The starting design was a 77-residue helical minibinder, set against a DUF4440 domain-containing protein from Frankiaceae.

Target sequence: MFAVLLGVCLAAGACGGSGDDEGPAPVLTESVGTATAATSPADPAAEVRAAVTAAQKQYFDAYRAAAANPSDGALVDALRAVYTDQSVAGDNVRGRMEWFAERGYVVRQDPGSYYVIEDISIESLPPAGQAVATVCGWDSDPIIDGVNRAPDGKEIFVRNTPGSGRTRTTWVEQLDGSWKISSGVVVDSWEGENRCPPRPVSS

Starting binder: MKKKKSAQQVLEEARRKKMSAAEFMNALIENLDPEDLADEVNEALKNATKEELEGLMLLMGPMGDTGIDVIKILKKK

Modelled complex:
């Protein structure tokens, strides 16, 4: 009867504390004089926030794509690739997709699911940037048995209870400029209720 | 200040009180330091049944990493 204990799963180790959020003034003079050569960003803190915002969306989409079809190795690989190579969290999420695939479980994407980035705390600026995103998510995606049907032909819902939660996710800039998840920690979990801010208009 | 419970004590209380998953998670957060949460919970979960661990796998969503390695522990059952 451990179903009562289902909220444990999303805590992660070693997530950083507060970030340093006063970015130094960037060296300005965009693209000065030299034609196409890349220069330092005019506002490095704004570029970090934009990159992490984009990467968080890519993660959300990749997770839900893999969960909807967890036997698709390309989708699972794309999800794992959002994490750093050494990430324990990345290995855990792959293991979860494989566990779903073994059981024939699929997660249906409900249009009501969303997330809000509540804060991005920058711990270091590029190069080798690092930031912690505080993300609140409402998950109304049900888990369905994709192999079996009930005797009356209806779908079997393995889990149909929505929930919300808040995580702190550590994002790390890679040598190629991409941003990947190194770790995360769950800081709030609410079964059956949505305590997150409302969905942003353009999310 | 409140007396802090170990992860094992929180687990035993959760079983006795038939806590929801969210209630259990909040009890862990209330009782454990964030730095120690994953290690202590992983140790307590070694005593969890296969059914209990499978229930945890069903709860997880697109929340990102945890240091709680349910899949690794479950494979050893």
């Amino acid at each position: 009867m451990f179903a009562v204990l289902l909220g444990v799963c999303l805590a992660a180790g070693a997530c950083g504390g507060s970030g340093d959020d006063e970015g130094p003034a960037p060296v300005l003079t965009e693209s000065v004089g030299t034609a196409t050569a890349a220069t330092s960003p005019a506002d490095p803190a704004a570029e970090v926030r934009a990159a992490v915002t984009a990467a968080q969306k890519q993660y959300f989409d990749a997770y839900r794509a893999a969960a909807a079809n967890p036997s698709d190795g390309a989708l699972v690989d794309a999800l794992r690739a959002v994490y750093t190579d050494q990430s324990v969290a990345g290995d855990n999420v792959r293991g979860r997709m494989e566990w779903f695939a073994e059981r024939g479980y699929v997660v249906r994407q409900d249009p009501g699911s969303y997330y809000v980035i509540e804060d991005i705390s920058i711990e270091s600026l590029p190069p080798a940037g690092q930031a912690v995103a505080t993300v609140c998510g409402w998950d109304s995606d049900p888990i369905i048995d994709g192999v079996n049907r009930a005797p009356d032909g209806k779908e079997i819902f393995v889990r149909n209870t929505p929930g919300s939660g808040r995580t702190r996710t550590t994002w790390v800039e890679q040598l190629d400029g991409s941003w990947k998840i190194s770790s995360g920690v769950v800081v709030d979990s609410w079964e059956g209720e949505n305590r997150c801010p409302p969905r942003p208009v353009s999310s | 200040m409140k007396k802090k419970k170990s992860a094992q004590q929180v687990l035993e209380e959760a079983r006795r009180k038939k806590m929801s998953a969210a209630e259990f998670m909040n009890a862990l957060i209330e009782n454990l330091d964030p730095e120690d949460l994953a290690d202590e919970v992983n140790e307590a979960l070694k005593n969890a049944t296969k059914e209990e661990l499978e229930g945890l796998m069903l709860l997880m969503g697109p929340m990102g990493d945890t240091g709680i390695d349910v899949i690794k522990i479950l494979k050893k059952k």

The binder's helices 4 and 5 leaned on the target helix carrying R96 and W99, while helix 2 lay along the target's V187 to E191 strand. The binder loop containing P62 reached in beside the target's Y59, F60 and Y63. All structures and outcomes here were computed, and none was measured in the lab.

## Mutant 1: L45->H and D65->N

Grafting L45->H and D65->N onto the starting template was predicted to loosen its grip. In helix 3, L45 had no lasting contact, and histidine only grazed the target's L5. In the loop, D65 had rested against the target's A89, whereas asparagine just brushed Y59. The binder moved, its M60 leaving the target's R96 and its I71 and L74 leaving W99. Neither replacement could be blamed individually.

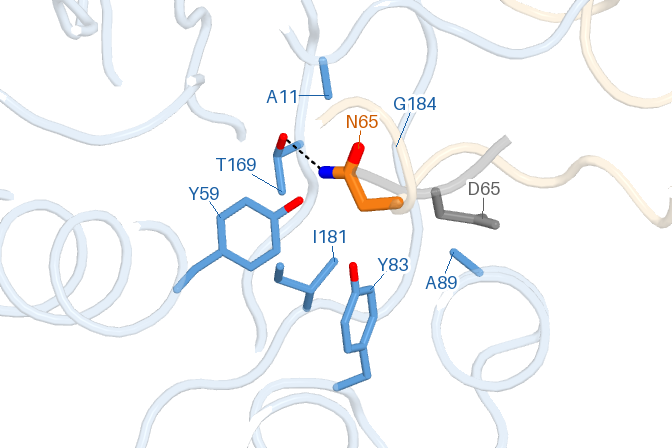
D65->N near the target's Y59, Y83 and A89, with the old side chain gray, the new one orange and target residues blue. Throughout, dashed lines are the polar contacts of just the one model drawn; the text goes by what most predictions agree on, which may be fewer bonds.

## Mutant 2: G55->W

With G55->W engineered into helix 4, the modelled binder was a looser partner. Neither residue held a contact with the target, so contacts offered no explanation, although the binder did sit differently.

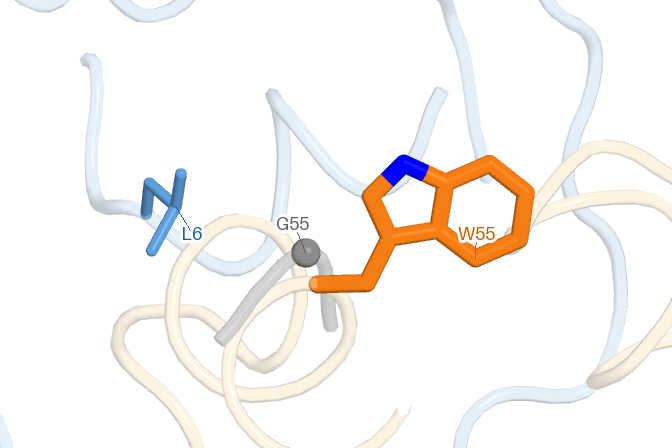
G55->W beside the target's L6.

## Mutant 3: K18->M

It seemed that K18->M left predicted affinity about where it was. This loop position stayed off the target with either side chain, probably why its charge mattered little. The template kept lysine.

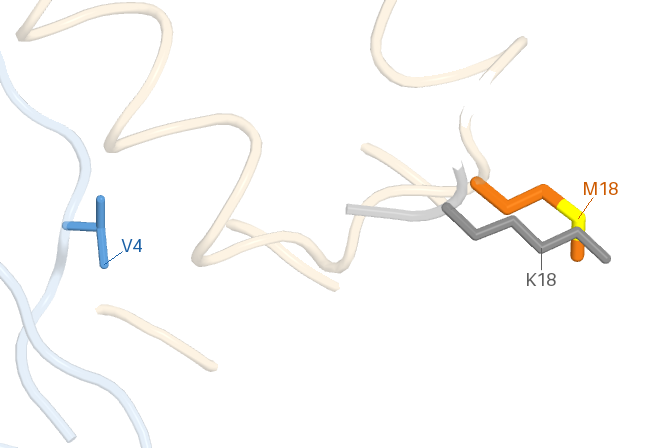
K18->M with the target's V4.

## Mutant 4: A22->E

With A22->E, the binder was computed to underperform the template. This helix 2 alanine had nestled against the target's W190 and E191. Glutamate hydrogen-bonded to S189 and the E191 backbone as the binder shifted, but it also brought its negative charge close to that of E191. Repulsion may have outweighed the new bonds.

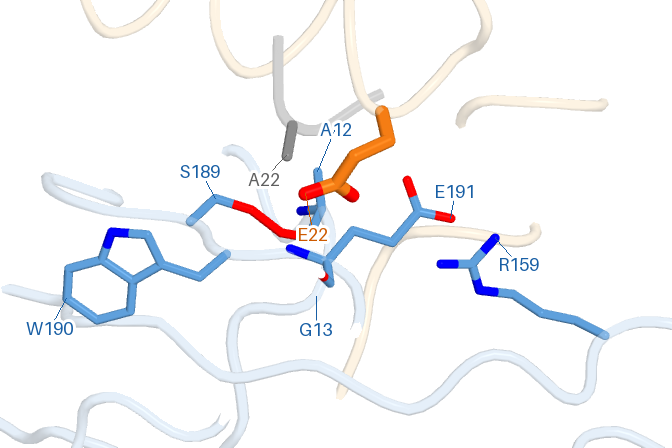
A22->E near the target's S189, W190 and E191.

## Mutant 5: L58->Q

Introducing L58->Q greatly weakened the predicted grip. From helix 4, leucine had filled a hydrophobic patch formed by the target's W99, Y105, I143 and V158. The mutant could not be placed reliably, so its contacts were unknown, but a polar amide was probably a poor match for that greasy surface.

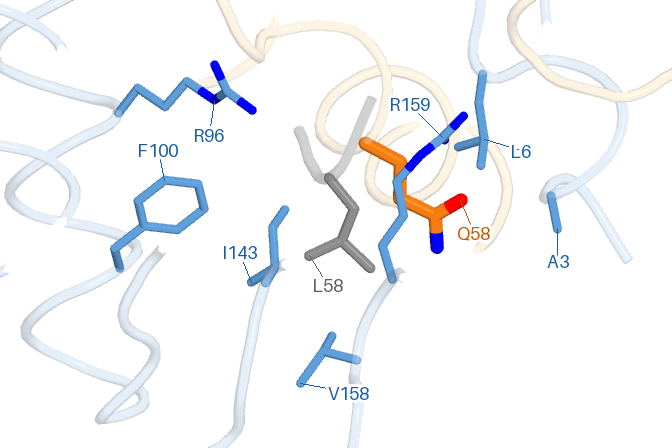
L58->Q laid onto the earlier design's pose, near the target's F100, I143 and V158.

## Mutant 6: P62->F and M63->Q

P62->F and M63->Q together made a tighter predicted partner, which became the template. The binder resettled, with F62 keeping proline's backbone hydrogen bond to the target's Y59 and its contacts with F60, Y63 and D139, while adding W138. A large ring plausibly suited these aromatic surroundings. Next along the loop, methionine had lain against the target's G165 and T167, which glutamine only skimmed. The gain belonged to the pair.

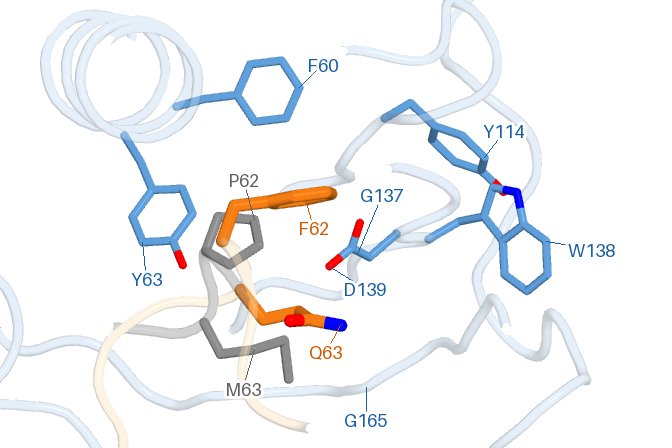
P62->F and M63->Q among the target's F60, Y63, G137, W138 and D139.

## Mutant 7: F62->V

F62->V appeared to lower predicted affinity, so phenylalanine stayed. Valine kept none of the ring's contacts, and the binder moved so that its Q63 met the target's R96. A short, branched side chain was probably too small to anchor the loop.

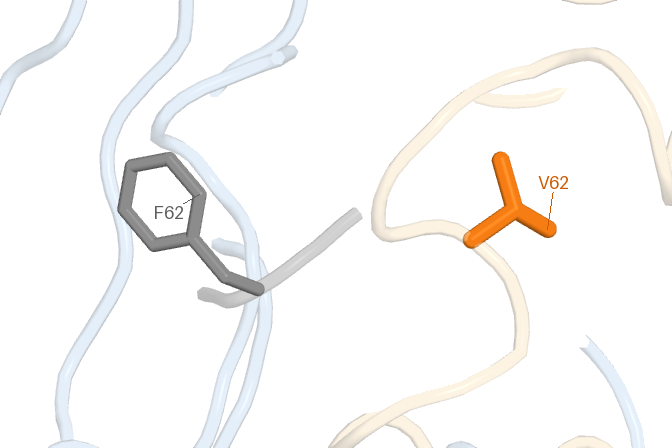
F62->V, with the old binder laid onto the new pose and no target residue close enough to draw.

## Mutant 8: L37->N

Assessed with L37->N, the binder outperformed the template in the prediction and took its place. This helix 3 leucine had only grazed the target's V186, and asparagine made no lasting contact. The benefit was presumably indirect, since the binder repositioned and its Q63 gained a hydrogen bond to the backbone of the target's G137.

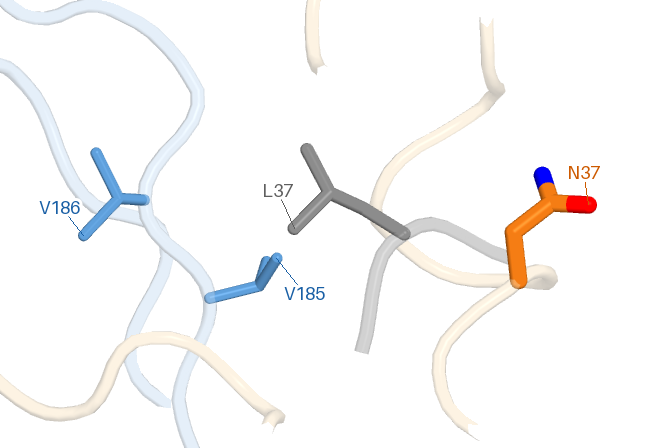
L37->N near the target's V185 and V186.

## Mutant 9: L58->A

Putting L58->A into the template loosened its modelled hold. Leucine had covered the target's W99, Y105, I143 and V158 and made a backbone hydrogen bond to R159. Alanine only brushed R96, I143 and R159. Taken with the glutamine result, this suggested that the patch needed both bulk and nonpolar character.

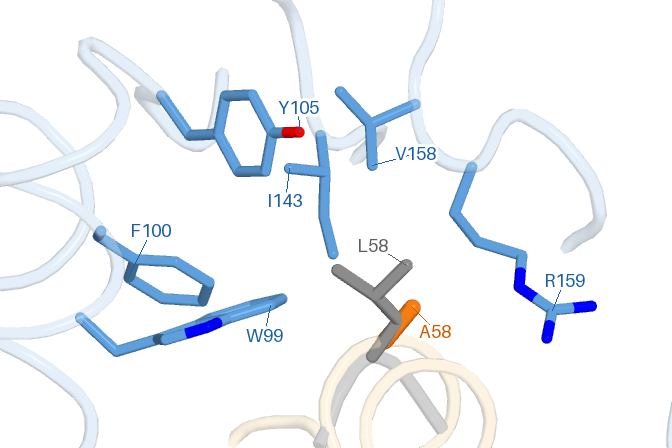
L58->A facing the target's W99, Y105, I143 and V158.

## Mutant 10: F62->H and Q63->A

A binder carrying F62->H and Q63->A was expected to be a looser partner. Of phenylalanine's target contacts, histidine retained only D139, while alanine lost the bond to G137 and grazed C9. As the binder moved, its L59 also let go of the target's R159, and its I71 of N92. With both loop residues changed, their shares of the loss were unclear.

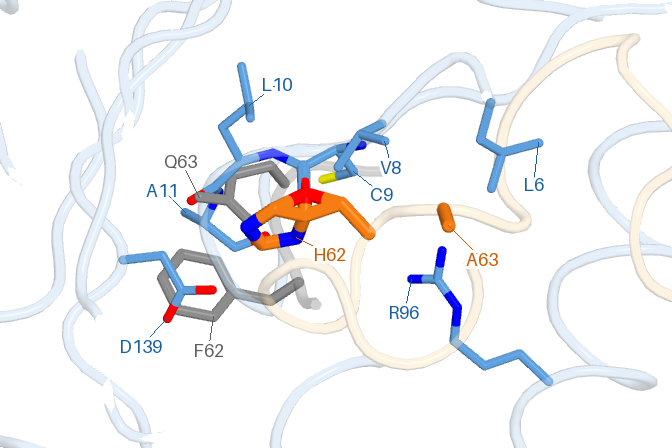
F62->H and Q63->A, with the old binder laid onto the new pose, near the target's C9, R96 and D139.

## Mutant 11: F62->L

It seemed that F62->L left computed affinity lower. Leucine still reached the target's F60, G137 and D139, but lost Y63, W138 and the backbone bond to Y59. The binder shifted, and its Q63 no longer bonded to G137. Hydrophobicity alone apparently could not substitute for a broad, flat ring.

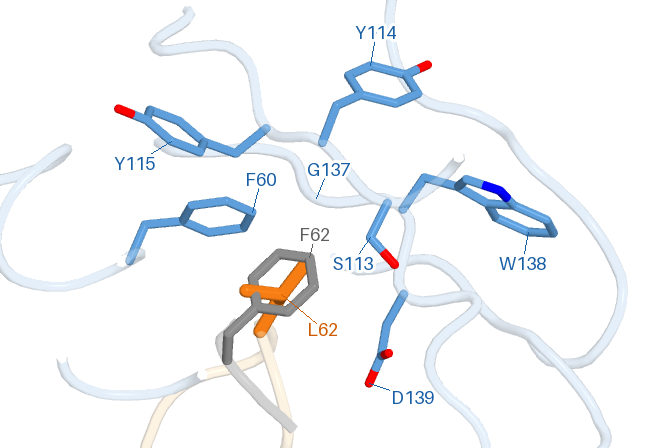
F62->L beside the target's F60, G137, W138 and D139.

## Mutant 12: L74->S

With L74->S, the binder fell far below the template in the prediction. This helix 5 leucine had leaned on the target's W99, and serine made no lasting contact. The binder's I71 also lost W99, and its L58 lost I143, suggesting that L74 supported a whole hydrophobic cluster.

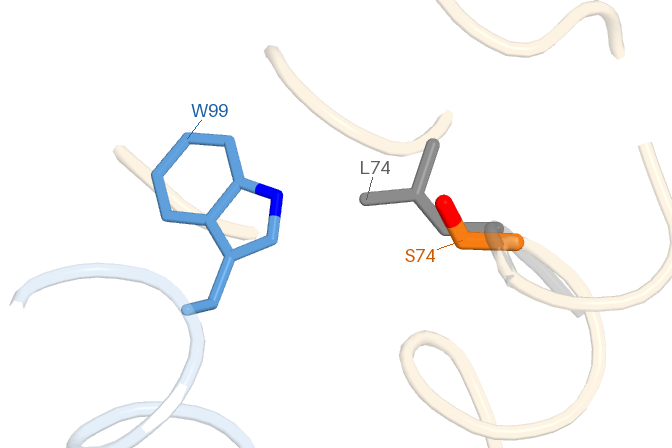
L74->S opposite the target's W99.

## Mutant 13: F62->E

Grafting F62->E onto the template weakened its predicted grip. In a changed binding position, glutamate hydrogen-bonded to the target's Y59 and Y83 and touched Y63 and V93, but left F60, W138 and D139. The binder's L58 and L59 lost their backbone bonds to R159, and its Q63 lost the bond to G137. The new polar contacts apparently did not repay those losses.

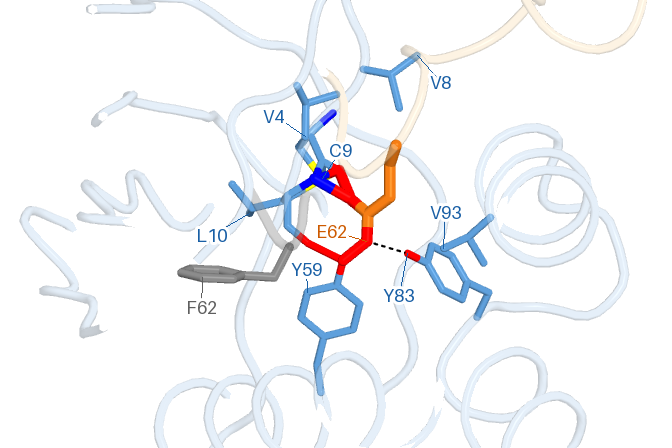
F62->E, with the old binder laid onto the new pose, near the target's Y59, Y83 and V93.

## Mutant 14: F62->L and G64->A

Engineering in F62->L and G64->A gave a looser modelled partner. Glycine had lightly touched the target's Y59 and V186, and now neither loop position held a contact. The displaced binder also lost L58's contact with the target's I143 and both backbone bonds to R159. Alanine may have restricted the loop, but leucine alone had already been unfavorable.

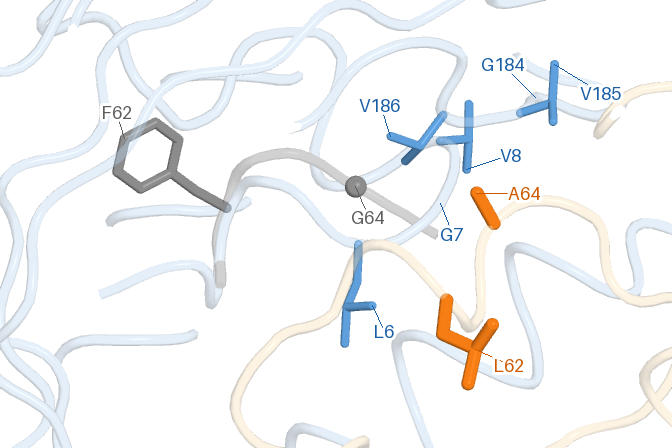
F62->L and G64->A, with the old binder laid onto the new pose, near the target's G184, V185 and V186.

## Mutant 15: I71->E

I71->E appeared to raise predicted affinity, and it was carried into the template. In helix 5, isoleucine had contacted the target's N92, G95 and W99. Glutamate kept the first two and traded W99 for a salt bridge with R96, a likely source of the gain. The binder's D65 also picked up a hydrogen bond to the target's Y83 and a contact with G184.

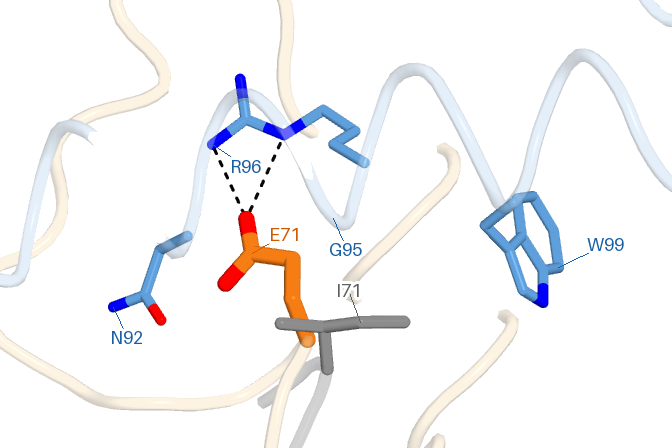
I71->E among the target's N92, G95, R96 and W99.

## Mutant 16: N47->S and D69->N

Assessed with N47->S and D69->N, the binder was predicted to trail the template. Position 47 in helix 3 stayed off the target, and loop position 69 hydrogen-bonded to the target's N92 either way, so local contacts explained little. Elsewhere, the binder's P34 and M60 gained contacts, but its Q63 eased off the target's G137 and its D65 lost bonds to Y83 and V185.

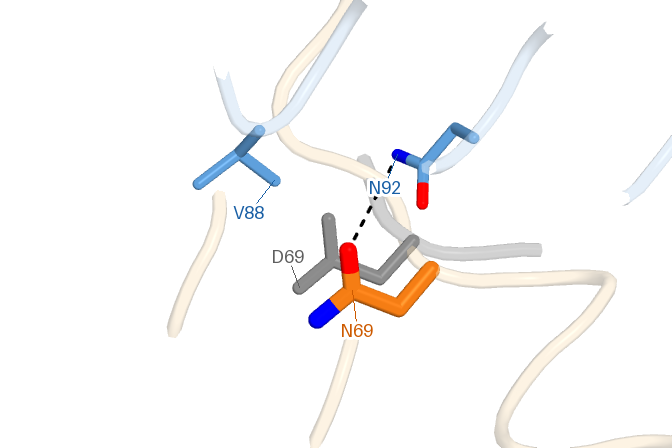
D69->N near the target's V88 and N92.

## Mutant 17: D65->N

Adding D65->N by itself loosened the computed grip. Aspartate had hydrogen-bonded to the target's Y83, touched A89 and G184, and made backbone bonds to V185 and V186. Asparagine merely rested against Y83. The binder's I68 gained a backbone bond to N92, but its E54, Q63 and T66 lost their links to the target's R103, G137 and V186. The carboxylate, a stronger hydrogen-bond acceptor than the amide, may have held the loop in register.

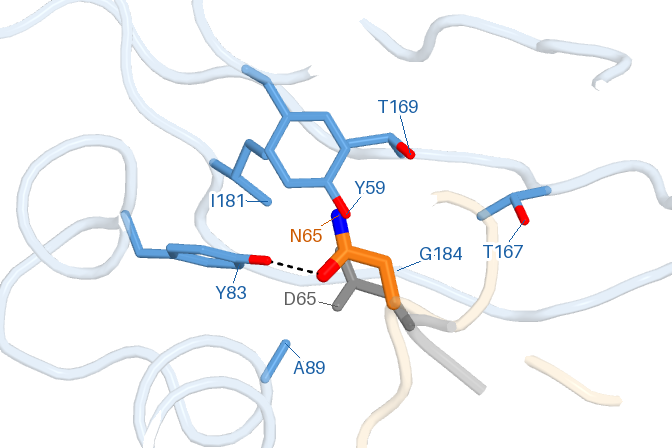
D65->N near the target's Y83, A89 and G184.

## The final design and what the target wants

The best design was mutant 15, carrying L37->N, P62->F, M63->Q and I71->E. It was predicted to bind far better than the start, with a confidently modelled interface.

Final binder: MKKKKSAQQVLEEARRKKMSAAEFMNALIENLDPEDNADEVNEALKNATKEELEGLMLLMGFQGDTGIDVEKILKKK

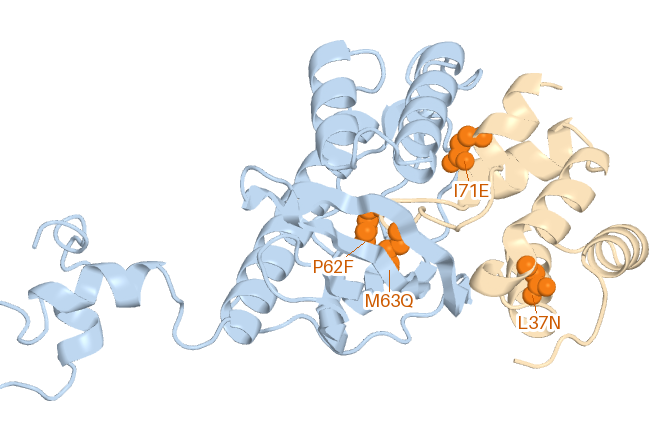
The whole final complex, with the target pale blue, the binder pale orange and side chains that differ from the start as orange spheres.

The predictions favored bulky nonpolar side chains at binder positions 58 and 74, around the target's W99, and phenylalanine at 62 among the target's F60, Y63 and W138. They favored glutamate at binder position 71 opposite R96, and aspartate at 65, which bonded to Y83 while the loop backbone paired with the target's G184 to V186 strand. The binder's Q63 and E54 added links to G137 and R103, though neither was tested alone, and asparagine was preferred to leucine at 37 without a direct contact.

The predictions argued against small or polar replacements for the binder's L58 and L74, valine, leucine or glutamate at 62, an amide at 65, and an acid at 22 next to the target's E191.